# Designing an antibody Fv against VapC24

The target is ribonuclease VapC24 from Mycobacterium tuberculosis.

Target sequence: MLSIDTNILLYAQNRDCPEHDAAAAFLVECAGRADVAVCELVLMELYQLLRNPTVVTRPLEGPEAAEVCQTFRRNRRWALLENAPVMNEVWVLAATPRIARRRLFDARLALTLRHHGVDEFATRNINGFTDFGFSRVWDPITSDG

Starting Fv, numbered sequentially along each chain: VH: QVQLQESGPGLVKPSETLSLTCTVSGFSVSDYAWHWVRQAPGKGLEWLGVITFNGITFYNTPFTSRLTISVDTSKNQFSLKLSSVTAADTAVYYCARLPIYSDTHWGQGTLVTVSS VL: EIVLTQSPDFQSVTPKEKVTITCRASQSVNSRLHWYQQKPDQSPKLLIKHASTLESGIPSRFSGSGSGTDFTLTINSLEAEDAATYYCQQLYSLPYTFGQGTKLEIK

In silico complex, binder last:
């Protein structure tokens, strides 16, 4: 089962970035698959980034950003994943010496996805996700997967 | 087996709207992304646009102001409308499914002539 | 947008000869490239998918190779029925684009 990171979904929605056309083509390909899952954690982050003027040149208003997220939630072929009881493991990881501050958010997402049986993950941030037992982590912009 | 079939008028007057429908059998139109491609007589293939399972469209740059792609789930069809046509829009029009890792599916094509 | 340039534009060939057609992309498309055959009054027929995978039902005399920006379609022993126009298509980035085509004729 494949899942897709926020950065790919953001690029597919943001026509103002150079990655848009390739990310959109990857999303078009994923539309033909029945083994895709999207996590509510990813959609919550997508909503915030679409509204953030420091991230996107043309930020969306609340109703518009919510509708973008809802279009993924309405996909009957894709699994919609909720949270998972992984926070004890996240806090153990948080005690790692010199851990980057944002690593915890990546860890929570990765552990949630693994809990739901996701084993393949498409992301721009390969290094952030390689240590969580995915069978494959790849950047669909730079590789065939 | 997936089959695609274009239908619509073969003759359209200049400045009017070209309207075509693709009937899908073997798959649900709601489950995939669907493409339109055209070919002017004696010329190469030109990709026009796509509609995704969630209704998001992407149109090739020259067509963004004139092209509309839509889905009718009740008829298992998707459609093309191209407004303000000229003789340059005379072409064979194909509907298609264009995956990267499996077979592609193409309609037989329909010639649309733009003429007075 | 990604421009695909095919070479040659035209080639007149003798049956049984080896034919090589190239497709060069203006930027990397990884291996997300298809090869099609099109005969007059027909829709495109997929020959090679994903740069090098022969489509089911296509004769083994057809092969594809390459990745990134440089791709090749090879016909090892040309048959008379192979007279057609050949197109490459990239599926890496929207808008999808096609090469300008290569017309093969029989001498």

All structures and mutation effects here come from computation, not from experiment.

## Design 1

The starting Fv, our first template, receives light His50Lys/Leu94His. His50 rests against target Asp144, while Leu94 covers target Ala24 and Ala25 and shares a backbone hydrogen bond with target Asp21. Relative to the template, the pair is predicted to disfavor complex formation.

His94 keeps the leucine's contacts, but Lys50 finds no steady partner, and heavy Val50 and Phe53 each lose some packing. Either mutation could be responsible.

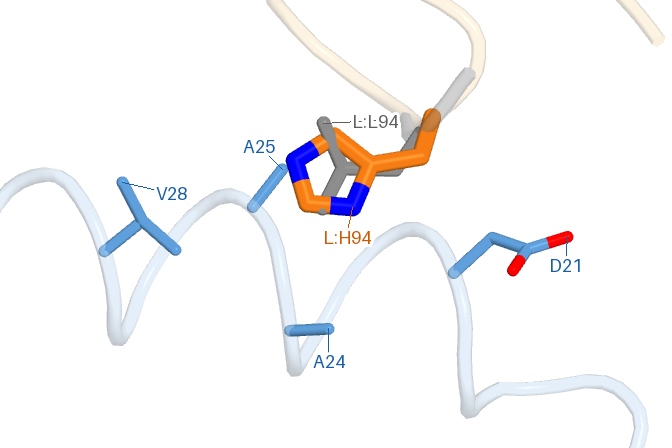
Light Leu94His is shown with the old side chain gray, the new one orange, and target Asp21, Ala24, Ala25 and Val28 blue. These views use one predicted model apiece and draw its polar contacts as dashes; the text follows the consensus of the predictions, so the two can differ.

## Design 2

Light Ser31Lys/Tyr96Lys replaces a serine hydrogen-bonded to target Asp144 and a tyrosine grazing target Ala25 and Val28. Predicted affinity stands below that of the template.

Lys31 keeps only the backbone bond to Asp144. Lys96 brings a charge beside nonpolar Val28, which may be costly.

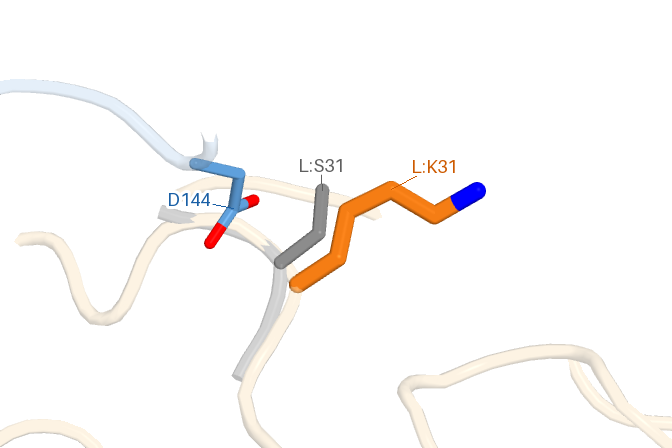
Light Ser31Lys is shown with target Asp144.

## Design 3

Heavy Phe53Met accompanies light Arg32Phe. Phe53 lies against target Ala31, Asn75 and Trp78. Arg32 forms a salt bridge with target Asp144 and hydrogen bonds to the target backbone at Pro140 and Ser143. The prediction is a far worse binder.

The complex cannot be modelled reliably, so the new contacts are unknown. Phenylalanine's inability to make arginine's polar bonds is a plausible cause.

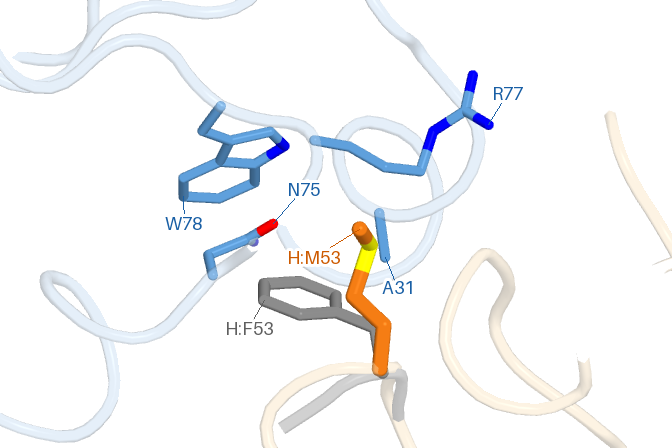
Heavy Phe53Met is shown with target Ala31, Asn75, Arg77 and Trp78.

## Design 4

Heavy Ile100Val joins light Leu91Met. Ile100 meets target Glu29 through packing and a backbone hydrogen bond, and Leu91 brushes target Ala25. The model leaves interface strength about unchanged, and the template stays.

Val100 keeps the packing without the bond, and Met91 remains marginal. Light Arg32 loses its bonds to the target backbone, perhaps offset by new heavy-chain contacts with target Arg76 and Arg77.

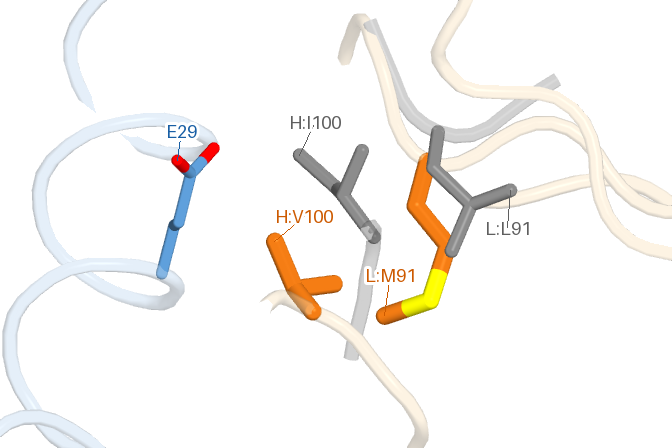
Heavy Ile100Val and light Leu91Met are shown with target Glu29.

## Design 5

Heavy Thr52Leu/Ile56Phe/Phe58Tyr alters CDR-H2. Thr52 and Ile56 hardly reach target Val28 and Gln13, respectively, while Phe58 leans on target His20. Relative to the template, the trio is predicted to favor complex formation by a large margin, and this design becomes the template.

Leu52 nestles against target Leu27 and Val28, and Tyr58 keeps His20 while adding packing and a hydrogen bond to target Asp21. Phe56 makes only glancing contacts. Better nonpolar coverage of the helix and the added hydroxyl may both help, though neither is tested alone.

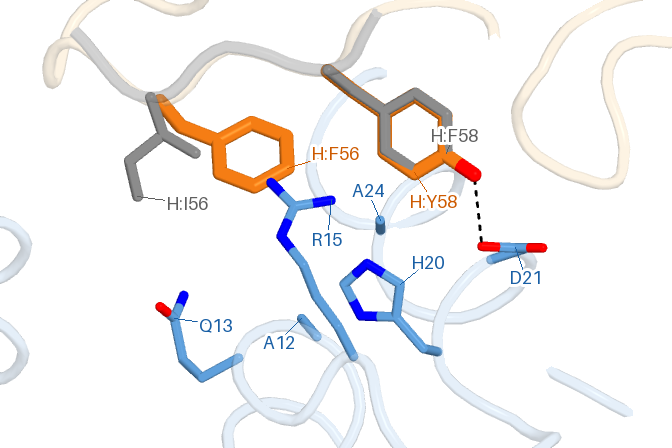
Heavy Ile56Phe/Phe58Tyr is shown with target Ala12, Gln13, Arg15, His20, Asp21 and Ala24.

## Design 6

Heavy Val50Trp/Ile100Arg comes with light His50Tyr. Val50 contacts target Val28, Ile100 holds target Glu29, and His50 skims target Asp144. Predicted affinity stands far below that of the template.

Trp50 still meets Val28, and Tyr50 grazes Glu29. Arg100 trades its backbone bond for a salt bridge to Glu29, but approaches target Arg33 and Arg136. Charge repulsion and tryptophan's bulk may outweigh that bridge.

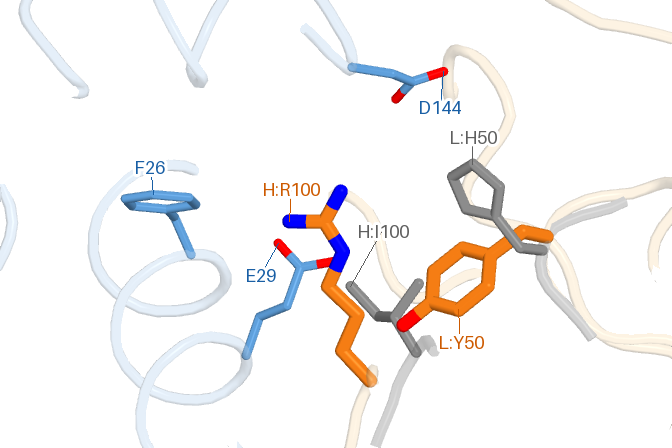
Heavy Ile100Arg and light His50Tyr are shown with target Phe26, Glu29 and Asp144, the old binder overlaid on the new pose.

## Design 7

Heavy Ile100Tyr and light Arg32His change the residues holding target Glu29 and the target's Pro140–Asp144 loop, respectively. This is probably a worse binder, according to the model.

Tyr100 touches Glu29 without the backbone bond. His32 hydrogen-bonds to Asp144 but loses the salt bridge and backbone bonds, likely because histidine is shorter and mostly uncharged.

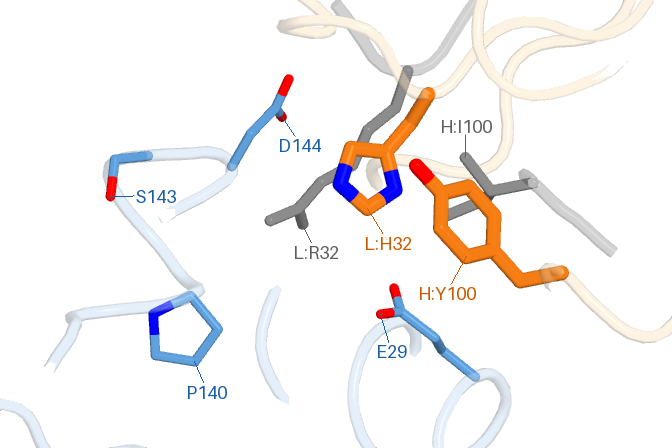
Light Arg32His and heavy Ile100Tyr are shown with target Glu29, Pro140, Ser143 and Asp144.

## Design 8

Light Ser93Ala removes a hydroxyl from a CDR-L3 residue touching target Asp21. The model says this slightly strengthens the interface, and the mutation enters the template.

Ala93 contacts target Ala22 as well as Asp21, although heavy Tyr58 loses its Asp21 packing. A methyl group may suit this helical surface a little better.

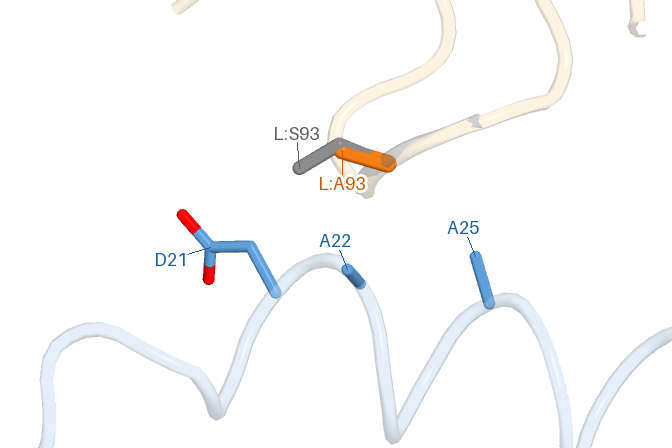
Light Ser93Ala is shown with target Asp21, Ala22 and Ala25.

## Design 9

Heavy Phe53Pro is paired with light Tyr92His. Phe53 spans target Ala31, Asn75 and Trp78, while Tyr92 contacts target Ala22 and Ile141, bonding to the latter's backbone. The pair is predicted to slightly favor complex formation relative to the template and is carried forward.

Pro53 retains only Ala31, and His92 only Ala22. However, heavy Leu52 gains target Ala31, and heavy Asn54 gains target Asn75 and a bond to the target Thr71 backbone. Proline may help by seating its neighbors better.

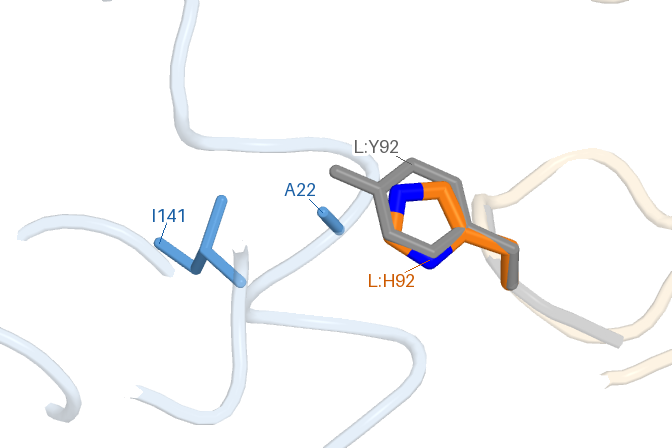
Light Tyr92His is shown with target Ala22 and Ile141.

## Design 10

Heavy Leu52Ser/Pro53Phe changes two residues lying against target Ala31, with Leu52 also covering target Val28. Computed affinity falls below that of the template.

Phe53 recovers its earlier contacts and adds target Phe72, but Ser52 scarcely reaches the helix and heavy Asn54 loses its recent gains. The aromatic contacts apparently do not make up for these losses.

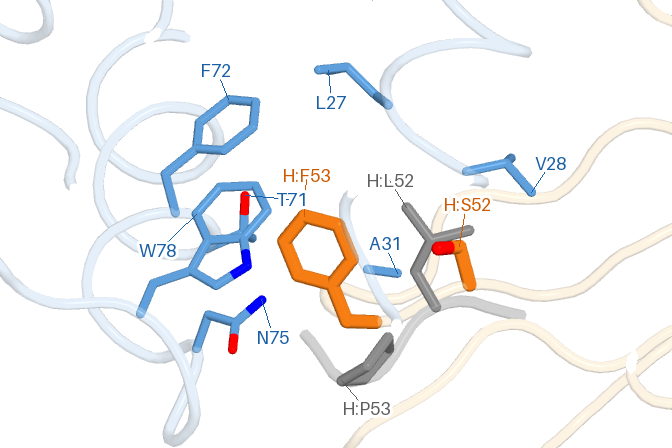
Heavy Leu52Ser/Pro53Phe is shown with target Val28, Ala31, Phe72, Asn75 and Trp78.

## Design 11

Heavy Ala33Trp/Thr57Trp joins light His92Val. Ala33 and Thr57 lightly touch target Val28 and Arg15, respectively, and His92 rests on target Ala22. The expected result is a far worse binder.

No dependable binding arrangement emerges. Two tryptophans may be too bulky for these sites, but there are no modelled contacts to confirm it.

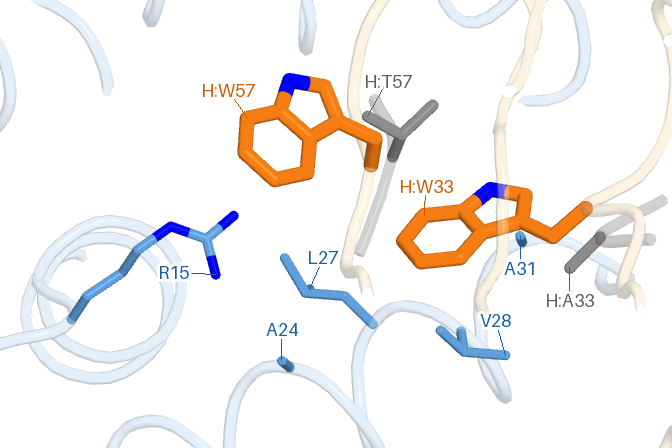
Heavy Ala33Trp/Thr57Trp is shown with target Arg15, Ala24, Leu27, Val28 and Ala31.

## Design 12

Heavy Asn54Thr accompanies light Ser31Arg. Asn54 contacts target Thr71 and Asn75, bonding to the Thr71 backbone, and Ser31 bonds to target Asp144. The model finds the interface about equally strong, so the template stays.

Thr54 keeps only the packing, and Arg31 only the backbone bond. New hydrogen bonds from heavy Tyr32 to target Arg77 and heavy Tyr101 to Asp144 may compensate.

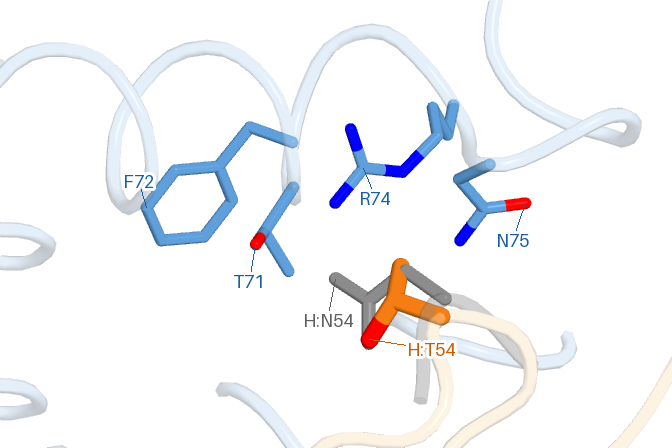
Heavy Asn54Thr is shown with target Thr71, Phe72, Arg74 and Asn75.

## Design 13

Heavy Leu52Ser/Ile100Leu comes with light Ala93Ser. Leu52 covers target Val28 and Ala31, Ile100 holds target Glu29, and Ala93 meets target Asp21. Relative to the template, predicted complex formation seems unaffected, and nothing is carried forward.

Leu100 and Ser93 preserve those contacts, while Ser52 largely withdraws. Gains elsewhere, including a bond from heavy Ser28 to target Arg76, may balance this. Leu52 thus appears replaceable in some settings.

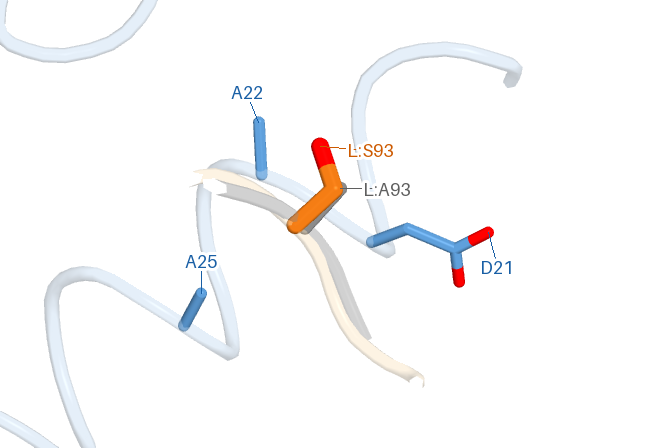
Light Ala93Ser is shown with target Asp21, Ala22 and Ala25.

## Design 14

Heavy Leu52Phe and light Ser31Ile/Ala93Leu enlarge three residues. Leu52 contacts target Val28 and Ala31, Ser31 bonds to target Asp144, and Ala93 touches target Asp21. Predicted affinity stands far below that of the template.

The Fv cannot be placed with confidence. Crowding at the helix, or added nonpolar bulk beside the aspartates, could be the cause.

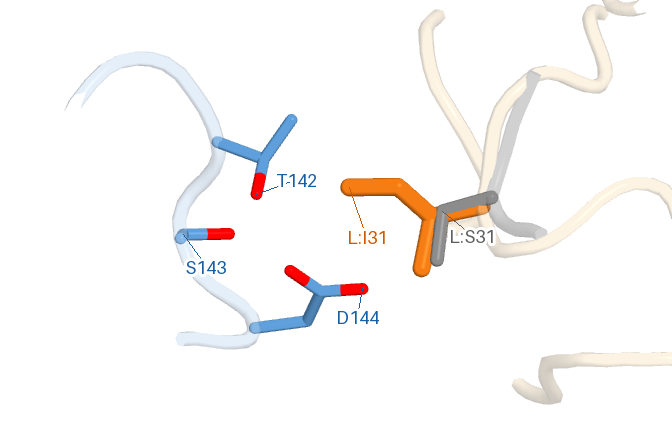
Light Ser31Ile is shown with target Thr142, Ser143 and Asp144, the old binder overlaid on the new pose.

## Design 15

Heavy Ile100Arg and light His92Ile replace residues contacting target Glu29 and Ala22, respectively. The prediction is a slightly worse binder.

Arg100 keeps the packing and backbone bond with Glu29 but forms no salt bridge. Ile92 only skims Ala22 and its surroundings, which may explain the small decline.

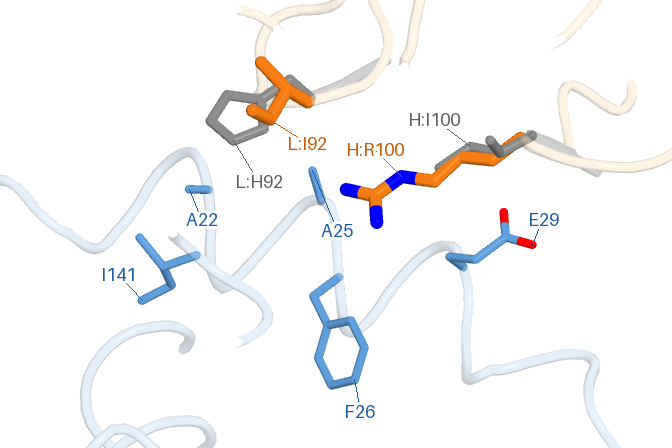
Light His92Ile and heavy Ile100Arg are shown with target Ala22, Ala25, Phe26, Glu29 and Ile141.

## Design 16

Heavy Tyr32Thr/Tyr101His replaces two tyrosines. Tyr32 lies on target Gly32, while Tyr101 contacts target Glu29 and bonds to the target Asp144 backbone. The model says interface strength remains about the same, and the template stays.

Both new residues make only faint contact. A new salt bridge from light Arg32 to Glu29 and a bond from heavy Tyr58 to target Gln13 may cover the loss.

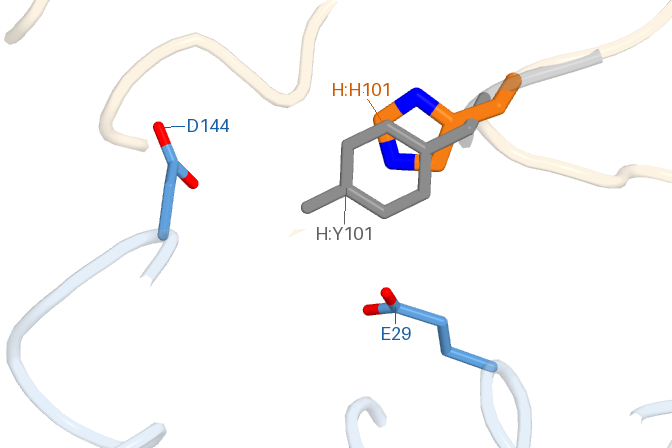
Heavy Tyr101His is shown with target Glu29 and Asp144.

## Design 17

Heavy Tyr101Arg joins light Asn30Leu. Tyr101 reaches target Glu29 and Asp144, and Asn30 sits against target Ser143 and Asp144. The pair is predicted to slightly favor complex formation over the template, and this design takes its place.

Leu30 extends its contact to target Thr142, while Arg101 only grazes the two acids. Broader loop packing or longer-range charge attraction could account for the gain.

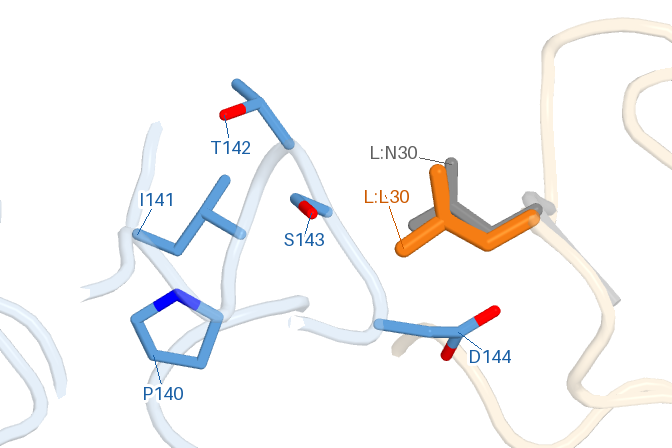
Light Asn30Leu is shown with target Pro140 through Asp144.

## Design 18

Heavy Phe56Thr removes a ring touching target Gln13 and Thr71. Computed affinity stands level with that of the template, which is retained.

Thr56 hardly reaches Thr71, while heavy Leu52 regains target Val28 and light His50 regains target Asp144. The ring seems dispensable here.

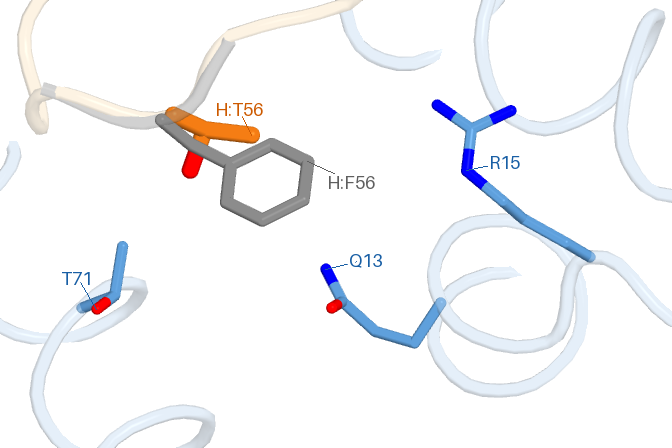
Heavy Phe56Thr is shown with target Gln13, Arg15 and Thr71.

## Design 19

Heavy Ser30Tyr enlarges a CDR-H1 residue resting against target Arg76. The change is predicted to be neutral and is not kept.

Tyr30 contacts the same arginine and finds no new partner, suggesting that extra bulk adds little here.

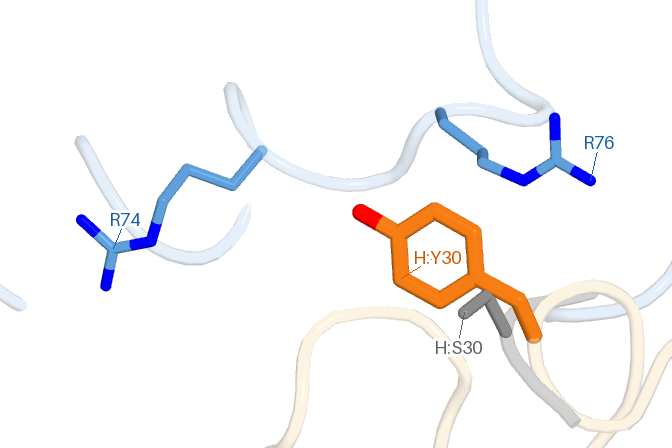
Heavy Ser30Tyr is shown with target Arg74 and Arg76.

## The final Fv and the target's preferences

Design 17 is the overall best, predicted to bind far better than the starting Fv. It carries heavy Thr52Leu/Phe53Pro/Ile56Phe/Phe58Tyr/Tyr101Arg and light Asn30Leu/Tyr92His/Ser93Ala, and its interface is modelled with confidence.

Final sequence: VH: QVQLQESGPGLVKPSETLSLTCTVSGFSVSDYAWHWVRQAPGKGLEWLGVILPNGFTYYNTPFTSRLTISVDTSKNQFSLKLSSVTAADTAVYYCARLPIRSDTHWGQGTLVTVSS VL: EIVLTQSPDFQSVTPKEKVTITCRASQSVLSRLHWYQQKPDQSPKLLIKHASTLESGIPSRFSGSGSGTDFTLTINSLEAEDAATYYCQQLHALPYTFGQGTKLEIK

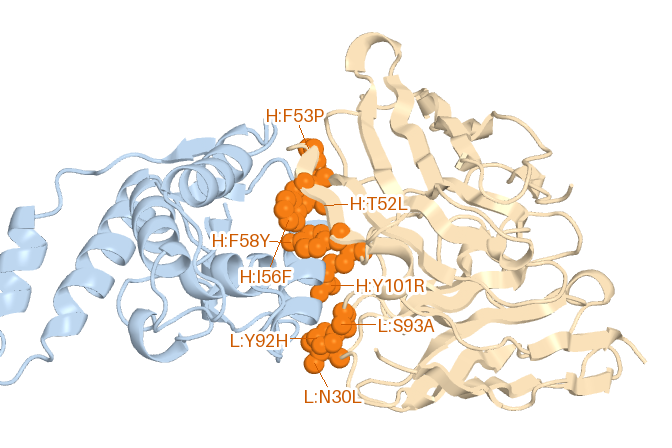
The final complex is shown with the target pale blue, the binder pale orange and the mutated side chains as orange spheres.

The predictions favor a close fit along the target's helical surface from His20 to Ala31. Heavy Leu52 and Tyr58 arrive with Phe56 in the largest gain. In the final model, heavy Leu52 and Pro53 meet target Ala31, heavy Val50 meets target Val28, and heavy Tyr58 covers target His20, Ala24 and Val28 while bonding to the target Ala12 backbone. A small residue at light 93 and the backbone of light Leu94 suit target Asp21. Beside target Glu29, aliphatic Ile, Leu and Val all appear acceptable at heavy 100.

At the target's Pro140–Asp144 loop, the predictions favor light Arg32 for its salt bridge and hydrogen bonds, supported by light Leu30 packing and the light Ser31 backbone. Heavy Asp31 and Asn54 add polar contacts to target Arg77 and Thr71, while heavy 30, 32, 54, 56 and 101 appear tolerant of change.

The predictions disfavor designs that replace light Arg32, put Lys at light 50 or 96, use Arg or Tyr at heavy 100, or add large aromatics at heavy 33, 50, 52 or 57. These mutations appear only in combinations, so their individual costs remain uncertain.